Nanobody edits against a tyrosine phosphatase-type domain, trial by trial

The target is a Tyrosine specific protein phosphatases domain-containing protein, and the sequence used may be only one domain of it.

Target sequence: MSGYPPGPFEIQWALVDELAKSPRPGYPERQGIGTDEVDVWIEKIRGMGIKSIICFLSDDQLPFYSGLPSGLIQYYRDAGFDVAHIPEDDYKTPPLSEEGVRESVTSFERLQKPVLVHCSAGLARTGMAIDAILFS

Starting nanobody (VHH), numbered straight along the chain rather than by an antibody scheme: EVQLVESGGGLVQPGGSLRLSCAASGYTISGLAMGWYRQAPGKGREFVAAILGYDRFLYADSVKGRFTISRDNSKNTVYLQMNSLRAEDTAVYYCAARRSSEIGPGYWGQGTQVTVSS

Every structure and every binding outcome below comes from computation; nothing here has been measured.

1. What is modeled first is R56K/A96P, and it appears to impair binding to the target severely, so the starting design stays the incumbent. Arg56 is in CDR2, where its side chain forms a salt bridge with the target's Glu98, hydrogen-bonds to the backbone of Leu96 and lies against Pro94, Ser97, Val101 and Met128. Ala96, in CDR3, only grazes the target's Phe135. Lysine keeps the positive charge at 56, but the variant has no trustworthy predicted placement on the target, so its contacts can't explain the drop. Nor can the loss be pinned on either edit.

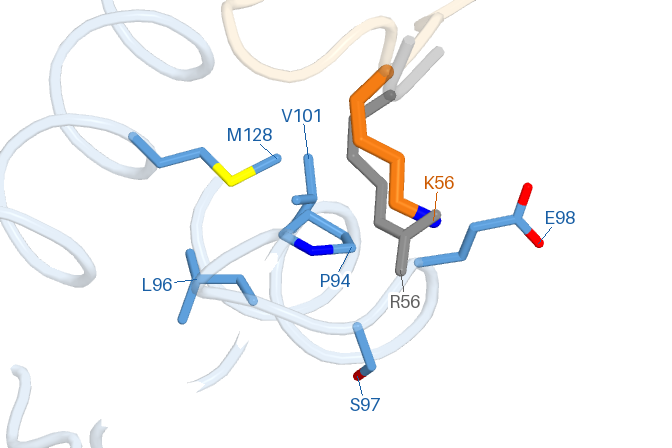
Close-up of R56K, with the old side chain gray, the new one orange and target residues including Glu98, Leu96 and Met128 blue. Throughout, dashed lines are the polar contacts of just the one model drawn; the text counts only contacts that most of the models share.

2. With R56V/S100M/S101F in place, predicted binding rises, and the triple variant becomes the incumbent. Position 56 gives up its salt bridge and hydrogen bond, and Val56 keeps only a contact with the target's Met128. In CDR3, Met100 brushes Asp131 much as Ser100 did. Phe101 is the clear gain: Ser101 had no lasting partner, while Phe101 rests on Gly127 and Met128 and its backbone hydrogen-bonds to Asp131. Nearby, the binder's Ile103 picks up Lys21. A likely reason is that the added greasy surface outweighs the lost polar contacts, though the three edits aren't separated.

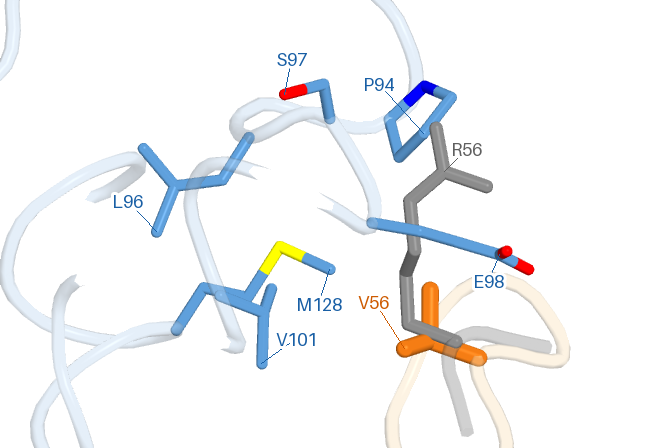
Close-up of R56V, with the target's Glu98, Leu96, Val101 and Met128 among the residues drawn.

3. Predicted binding strength for the F57P variant seems higher than for the incumbent, and the edit is carried forward. Phe57 is a CDR2 residue with no lasting target contact; Pro57 sits against the target's Glu98. The whole pose shifts too. Ala33's backbone now hydrogen-bonds to Asp131, Tyr37's side chain hydrogen-bonds to the backbone of Ser136, and Leu52 reaches Val101, while Phe101 loses Gly127 and Met128. This is a single edit, so the gain belongs to it. Perhaps a large aromatic with no partner was simply cheap to give up, but the shift makes any one contact a weak explanation.

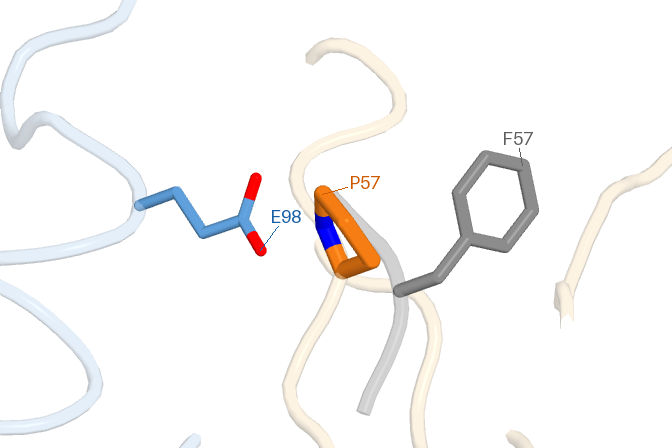
Close-up of F57P, with the target's Glu98 drawn.

4. What is modeled next is L32Y, and it appears to leave binding to the target unaffected; the incumbent stays. Leu32, in CDR1, just grazes the target's Asp131, and Tyr32 has no steady contact at all. Other contacts trade places: Phe101 regains Gly127, Met128 and the backbone hydrogen bond to Asp131, while the hydrogen bonds from Ala33 and Tyr37 disappear, as does Leu52's contact with Met128. The gains and losses may roughly cancel, and position 32 itself contributes little either way.

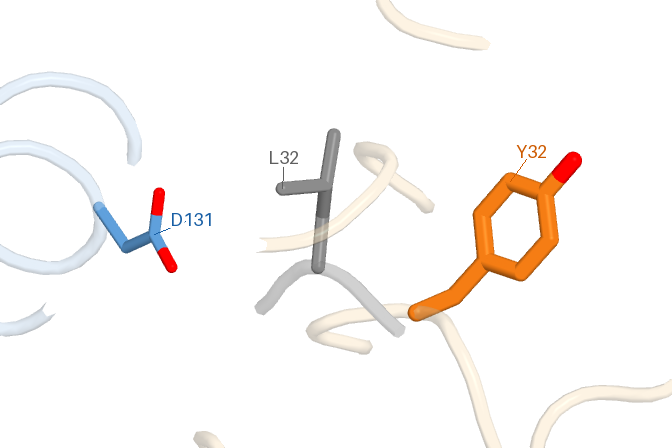
Close-up of L32Y, with the target's Asp131 drawn.

5. With A33L/Y54N/G104I in place, predicted binding falls steeply, and the incumbent is kept. Ala33 (CDR1) is a small residue against the target's Phe135, with a backbone hydrogen bond to Asp131. Tyr54 (CDR2) lies across Thr93, Pro94 and Pro95. Gly104 (CDR3) shares a backbone-to-backbone hydrogen bond with Leu134. The variant has no reliable modeled pose, so there are no new contacts to compare. Leucine is much bulkier than alanine and may not fit at 33, but any of the three edits could be responsible.

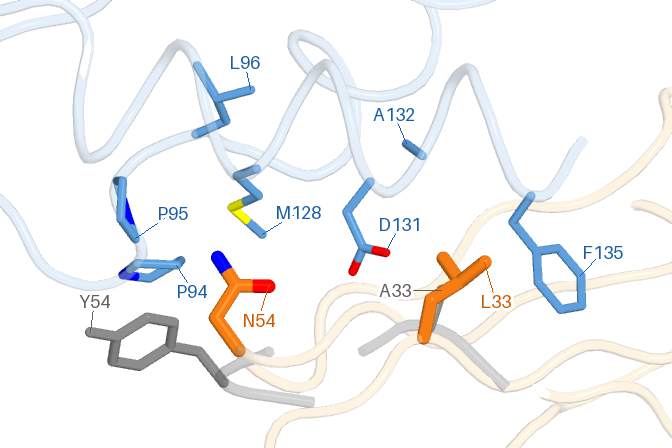
Close-up of Y54N and A33L, the variant laid onto the earlier design's pose, with target residues including Pro94, Pro95, Asp131 and Phe135.

6. Predicted binding strength for the G53P/L58A/F101N variant seems far lower than for the incumbent, which therefore remains. In CDR2, Leu58 sits on the target's Val101, Arg102 and Val105; Ala58 scarcely reaches Val101. Pro53 grazes Met128, as Gly53 did, and also Asp131. In CDR3, neither Phe101 nor Asn101 has a steady partner in these poses. The visible loss is at 58, where a smaller side chain leaves greasy target surface uncovered. That is the likeliest reason, but the other two edits came along and can't be cleared.

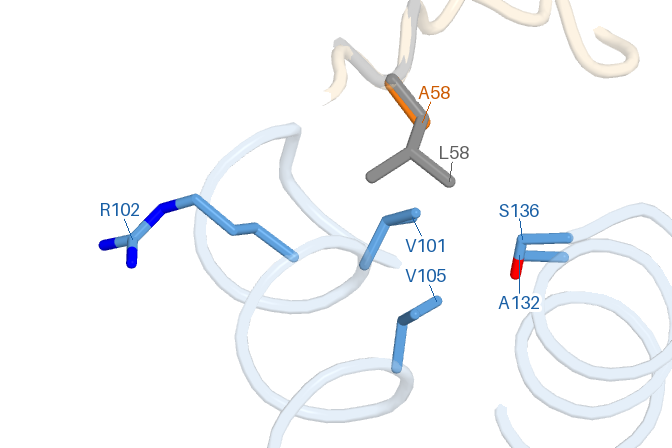
Close-up of L58A, with the target's Val101, Arg102, Val105, Ala132 and Ser136 drawn.

7. What is modeled here is G53A/G106F, and it appears to enhance binding to the target, so both edits go into the incumbent. Gly106, in CDR3, has no lasting contact, whereas Phe106 settles on the target's Leu134 and Phe135. Ala53, in CDR2, touches Met128 only lightly, as glycine did. Elsewhere Leu58 gains Ala132 and Phe101 gains Ala124 and Gly127, while the hydrogen bonds from Ala33 and Tyr37 go, along with Leu52's contact with Met128. An aromatic ring placed on a greasy, partly aromatic patch is a plausible source of the gain, though G53A is not ruled out as a contributor.

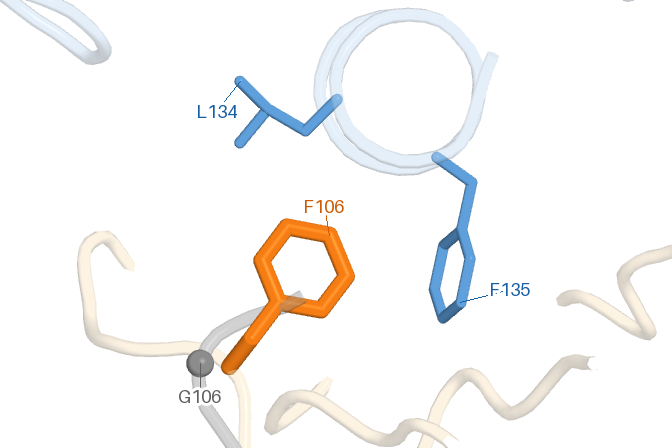
Close-up of G106F, the old binder laid onto the new pose, with the target's Leu134 and Phe135.

8. With T28P in place, predicted binding stays level, and the incumbent is unchanged. Position 28 is in CDR1, and neither Thr28 nor Pro28 has a steady contact with the target. No other contact changes of note appear. The simplest inference is that this residue lies outside the working interface, so its side chain matters little to binding.

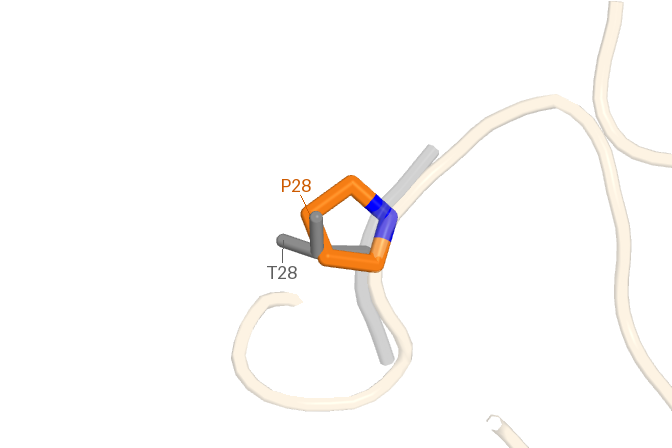
Close-up of T28P, where no target residue is close enough to be drawn.

9. Predicted binding strength for the Y54G/R99H variant seems higher than for the incumbent, and it takes over that role. Tyr54 covers the target's Thr93, Pro94 and Pro95, yet Gly54 merely grazes Pro94. In CDR3, His99 brushes Asp131 just as Arg99 did. Around them, Ala53 now sits firmly on Met128 and Val56 reaches Val101, while Phe101 loses Ala124. Giving up a large aromatic contact would not usually look like an improvement. Perhaps the smaller residue lets its CDR2 neighbors sit closer, but the two edits are tested only together.

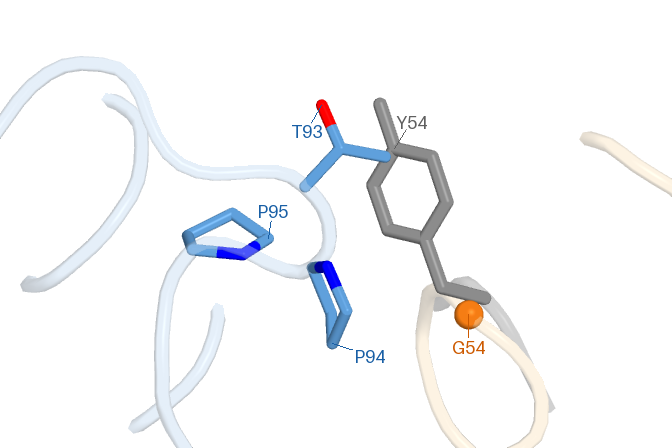
Close-up of Y54G, with the target's Thr93, Pro94 and Pro95 drawn.

10. What is modeled now is L52F/A96G/R98H, and it appears to impair binding to the target, so the incumbent stays. In CDR2, Phe52 keeps Leu52's contacts with Val101, Asp131 and Ala132 and adds Phe135. In CDR3, Gly96 grazes Phe135 as Ala96 did. Arg98 has a salt bridge with the target's Asp131 as well as a contact with Phe135; His98 keeps only the latter. Leu58 also loses Val105 and Ala132 while gaining Val101, and Ile103 loses Lys21. Losing the charge pairing at 98 is a reasonable suspect, but the edits are not isolated.

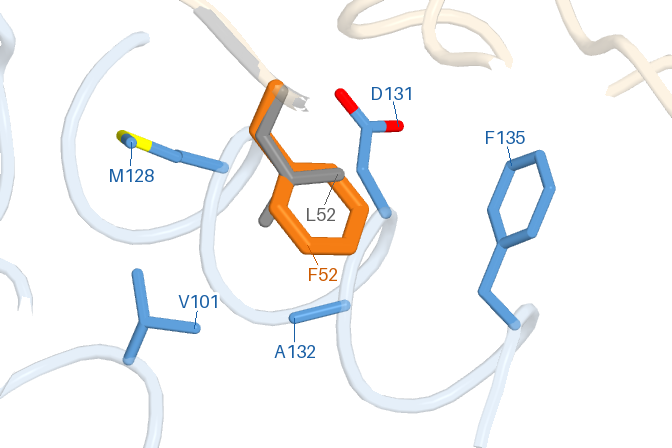
Close-up of L52F, with the target's Val101, Met128, Asp131, Ala132 and Phe135 drawn.

11. With A33S/V56Y/F101I in place, predicted binding stays about level, and the incumbent is retained. Ser33 (CDR1) keeps Ala33's contacts with Asp131 and Phe135 and adds a hydrogen bond to Asp131. Tyr56 (CDR2) covers the same residues as Val56: Pro94, Glu98, Val101 and Met128. Ile101 (CDR3) moves furthest, trading Pro95, Gly127, Met128 and the backbone hydrogen bond to Asp131 for Leu123 and a backbone hydrogen bond to Lys21. Leu52 and Ala53 gain some contacts as Leu52, Pro57 and Leu58 lose others. The net result may be a balance of small effects.

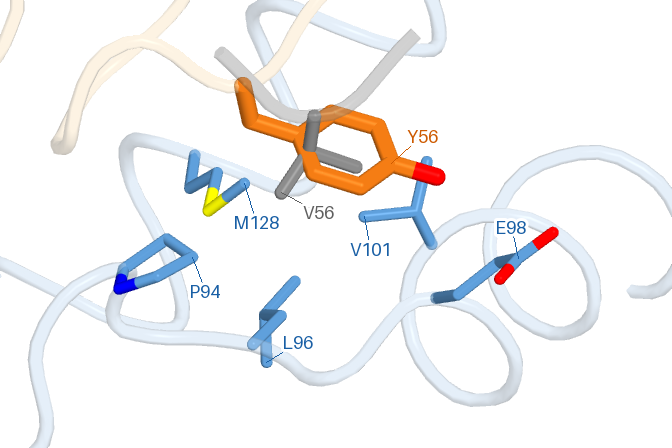
Close-up of V56Y, with the target's Pro94, Leu96, Glu98, Val101 and Met128 drawn.

12. Predicted binding strength for the G54I variant seems lower than for the incumbent, which holds its place. Gly54, in CDR2, only brushes the target's Pro94, while Ile54 lies against both Thr93 and Pro94. So this single edit gains contact and still loses predicted binding. The contacts don't explain that. One inference is that side-chain bulk at 54 carries a cost that the extra touching doesn't repay.

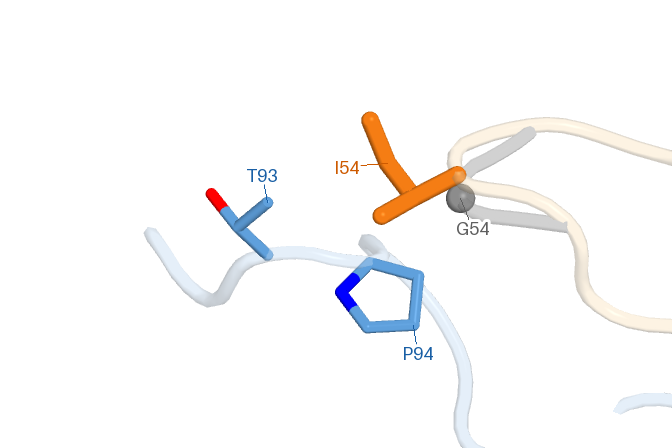
Close-up of G54I, with the target's Thr93 and Pro94 drawn.

13. What is modeled in this case is L52I/I103K, and it appears to impair binding to the target; the incumbent is kept. In CDR2, Ile52 holds Val101 and Ala132 but swaps Asp131 for Met128. In CDR3, Ile103 sits on the target's Ala14 and Lys21, whereas Lys103 just skims Gln12 and Trp13. Val56, Pro57 and Leu58 each lose a contact as well. Putting a positive charge where the target already offers Lys21 is a likely drawback, though L52I may share the blame.

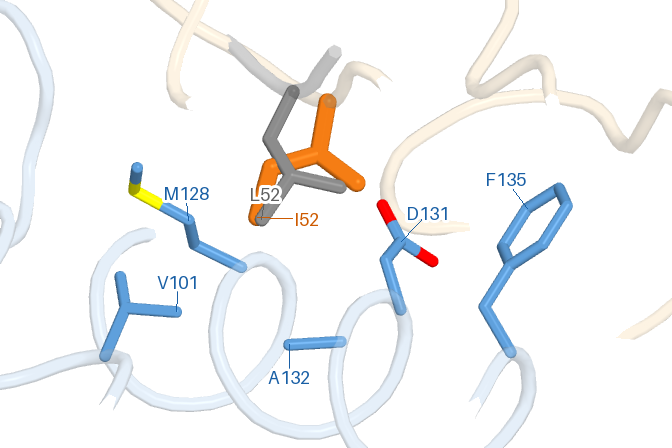
Close-up of L52I, with the target's Val101, Met128, Asp131, Ala132 and Phe135 drawn.

14. With A53G/M100P in place, predicted binding falls sharply, and the incumbent stands. Ala53 (CDR2) rests on the target's Met128, but Gly53 only grazes it and Pro94. In CDR3, Pro100 brushes Asp131 no more than Met100 did. Ala33 and Leu52 both lose Asp131, and Ile103 loses Lys21, against one gain, Leu52 on Phe135. Removing the small greasy side chain at 53 may contribute, but these contact losses look modest for so large a drop, and the two edits can't be told apart.

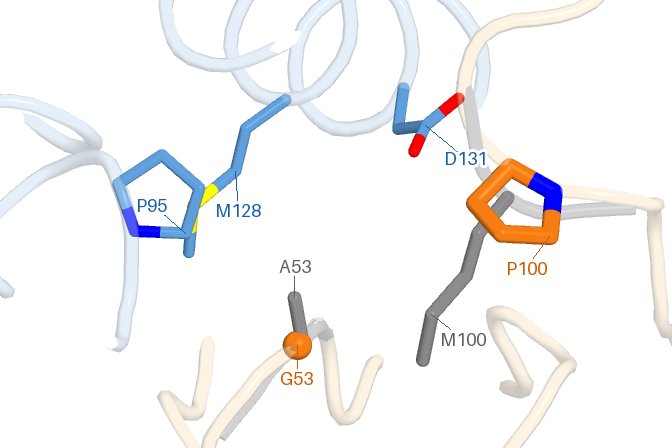
Close-up of A53G and M100P, with the target's Pro95, Met128 and Asp131 drawn.

15. Predicted binding strength for the A50P variant seems lower than for the incumbent, so the edit is not carried forward. Ala50, in CDR2, sits against the target's Phe135, and Pro50 does the same. The differences are at its neighbors: Phe47 loses Phe135, and Leu58 loses Val105 and Ala132. This is a single edit, so the fall belongs to it, and the likely reason is the greasy contact lost around it rather than at position 50 itself.

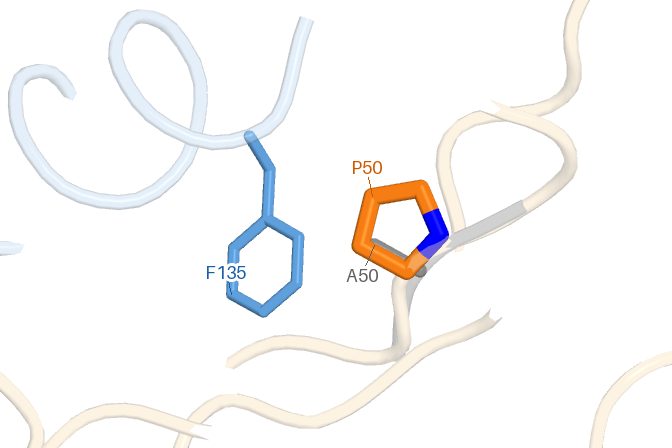
Close-up of A50P, with the target's Phe135 drawn.

The overall best is therefore the variant from trial 9, which carries R56V, S100M, S101F, F57P, G53A, G106F, Y54G and R99H. Its predicted binding is far stronger than that of the starting design, and its modeled interface is a confident one.

Final sequence: EVQLVESGGGLVQPGGSLRLSCAASGYTISGLAMGWYRQAPGKGREFVAAILAGDVPLYADSVKGRFTISRDNSKNTVYLQMNSLRAEDTAVYYCAARHMFEIGPFYWGQGTQVTVSS

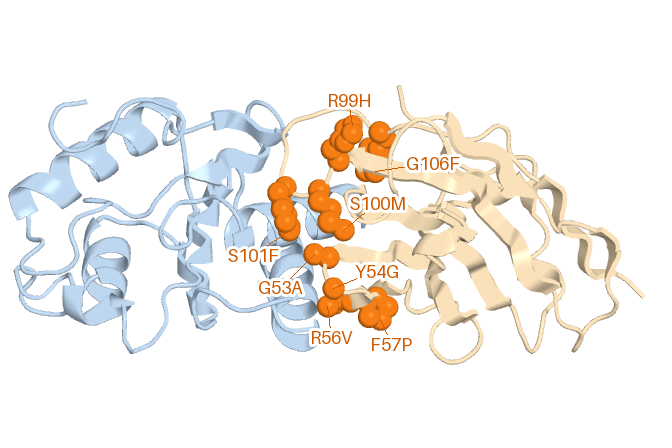
The whole final complex, target pale blue and binder pale orange, with side chains that differ from the start as orange spheres.

What does this target want from a binder? The predictions favor a mostly greasy surface laid over Val101, Met128, Ala132, Leu134 and Phe135, with a positive charge facing Asp131.

In CDR2, they favor leucine at 52 and 58, alanine at 50 and 53, and proline at 57. Position 56 tolerates valine, and tyrosine appears in a variant that holds level, so the original arginine's salt bridge is not essential. Position 54 seems best left as glycine: adding isoleucine alone costs predicted binding despite the extra contact.

In CDR3, phenylalanine at 106 suits Leu134 and Phe135, and phenylalanine at 101 arrives with a gain, though isoleucine there also appears in a variant that holds level. Arginine at 98 can pair with Asp131, and isoleucine at 103 suits the patch by Ala14 and Lys21. In CDR1, position 33 favors something small, alanine or serine, while 28 and 32 look free to vary.

The predictions advise against proline at 50, and more tentatively against shrinking Leu58, placing lysine at 103, or losing the arginine at 98. Those last three were tried only alongside other edits, as were all the changes at 33, 52, 53, 56, 101 and 106, so these preferences are leads to test one at a time.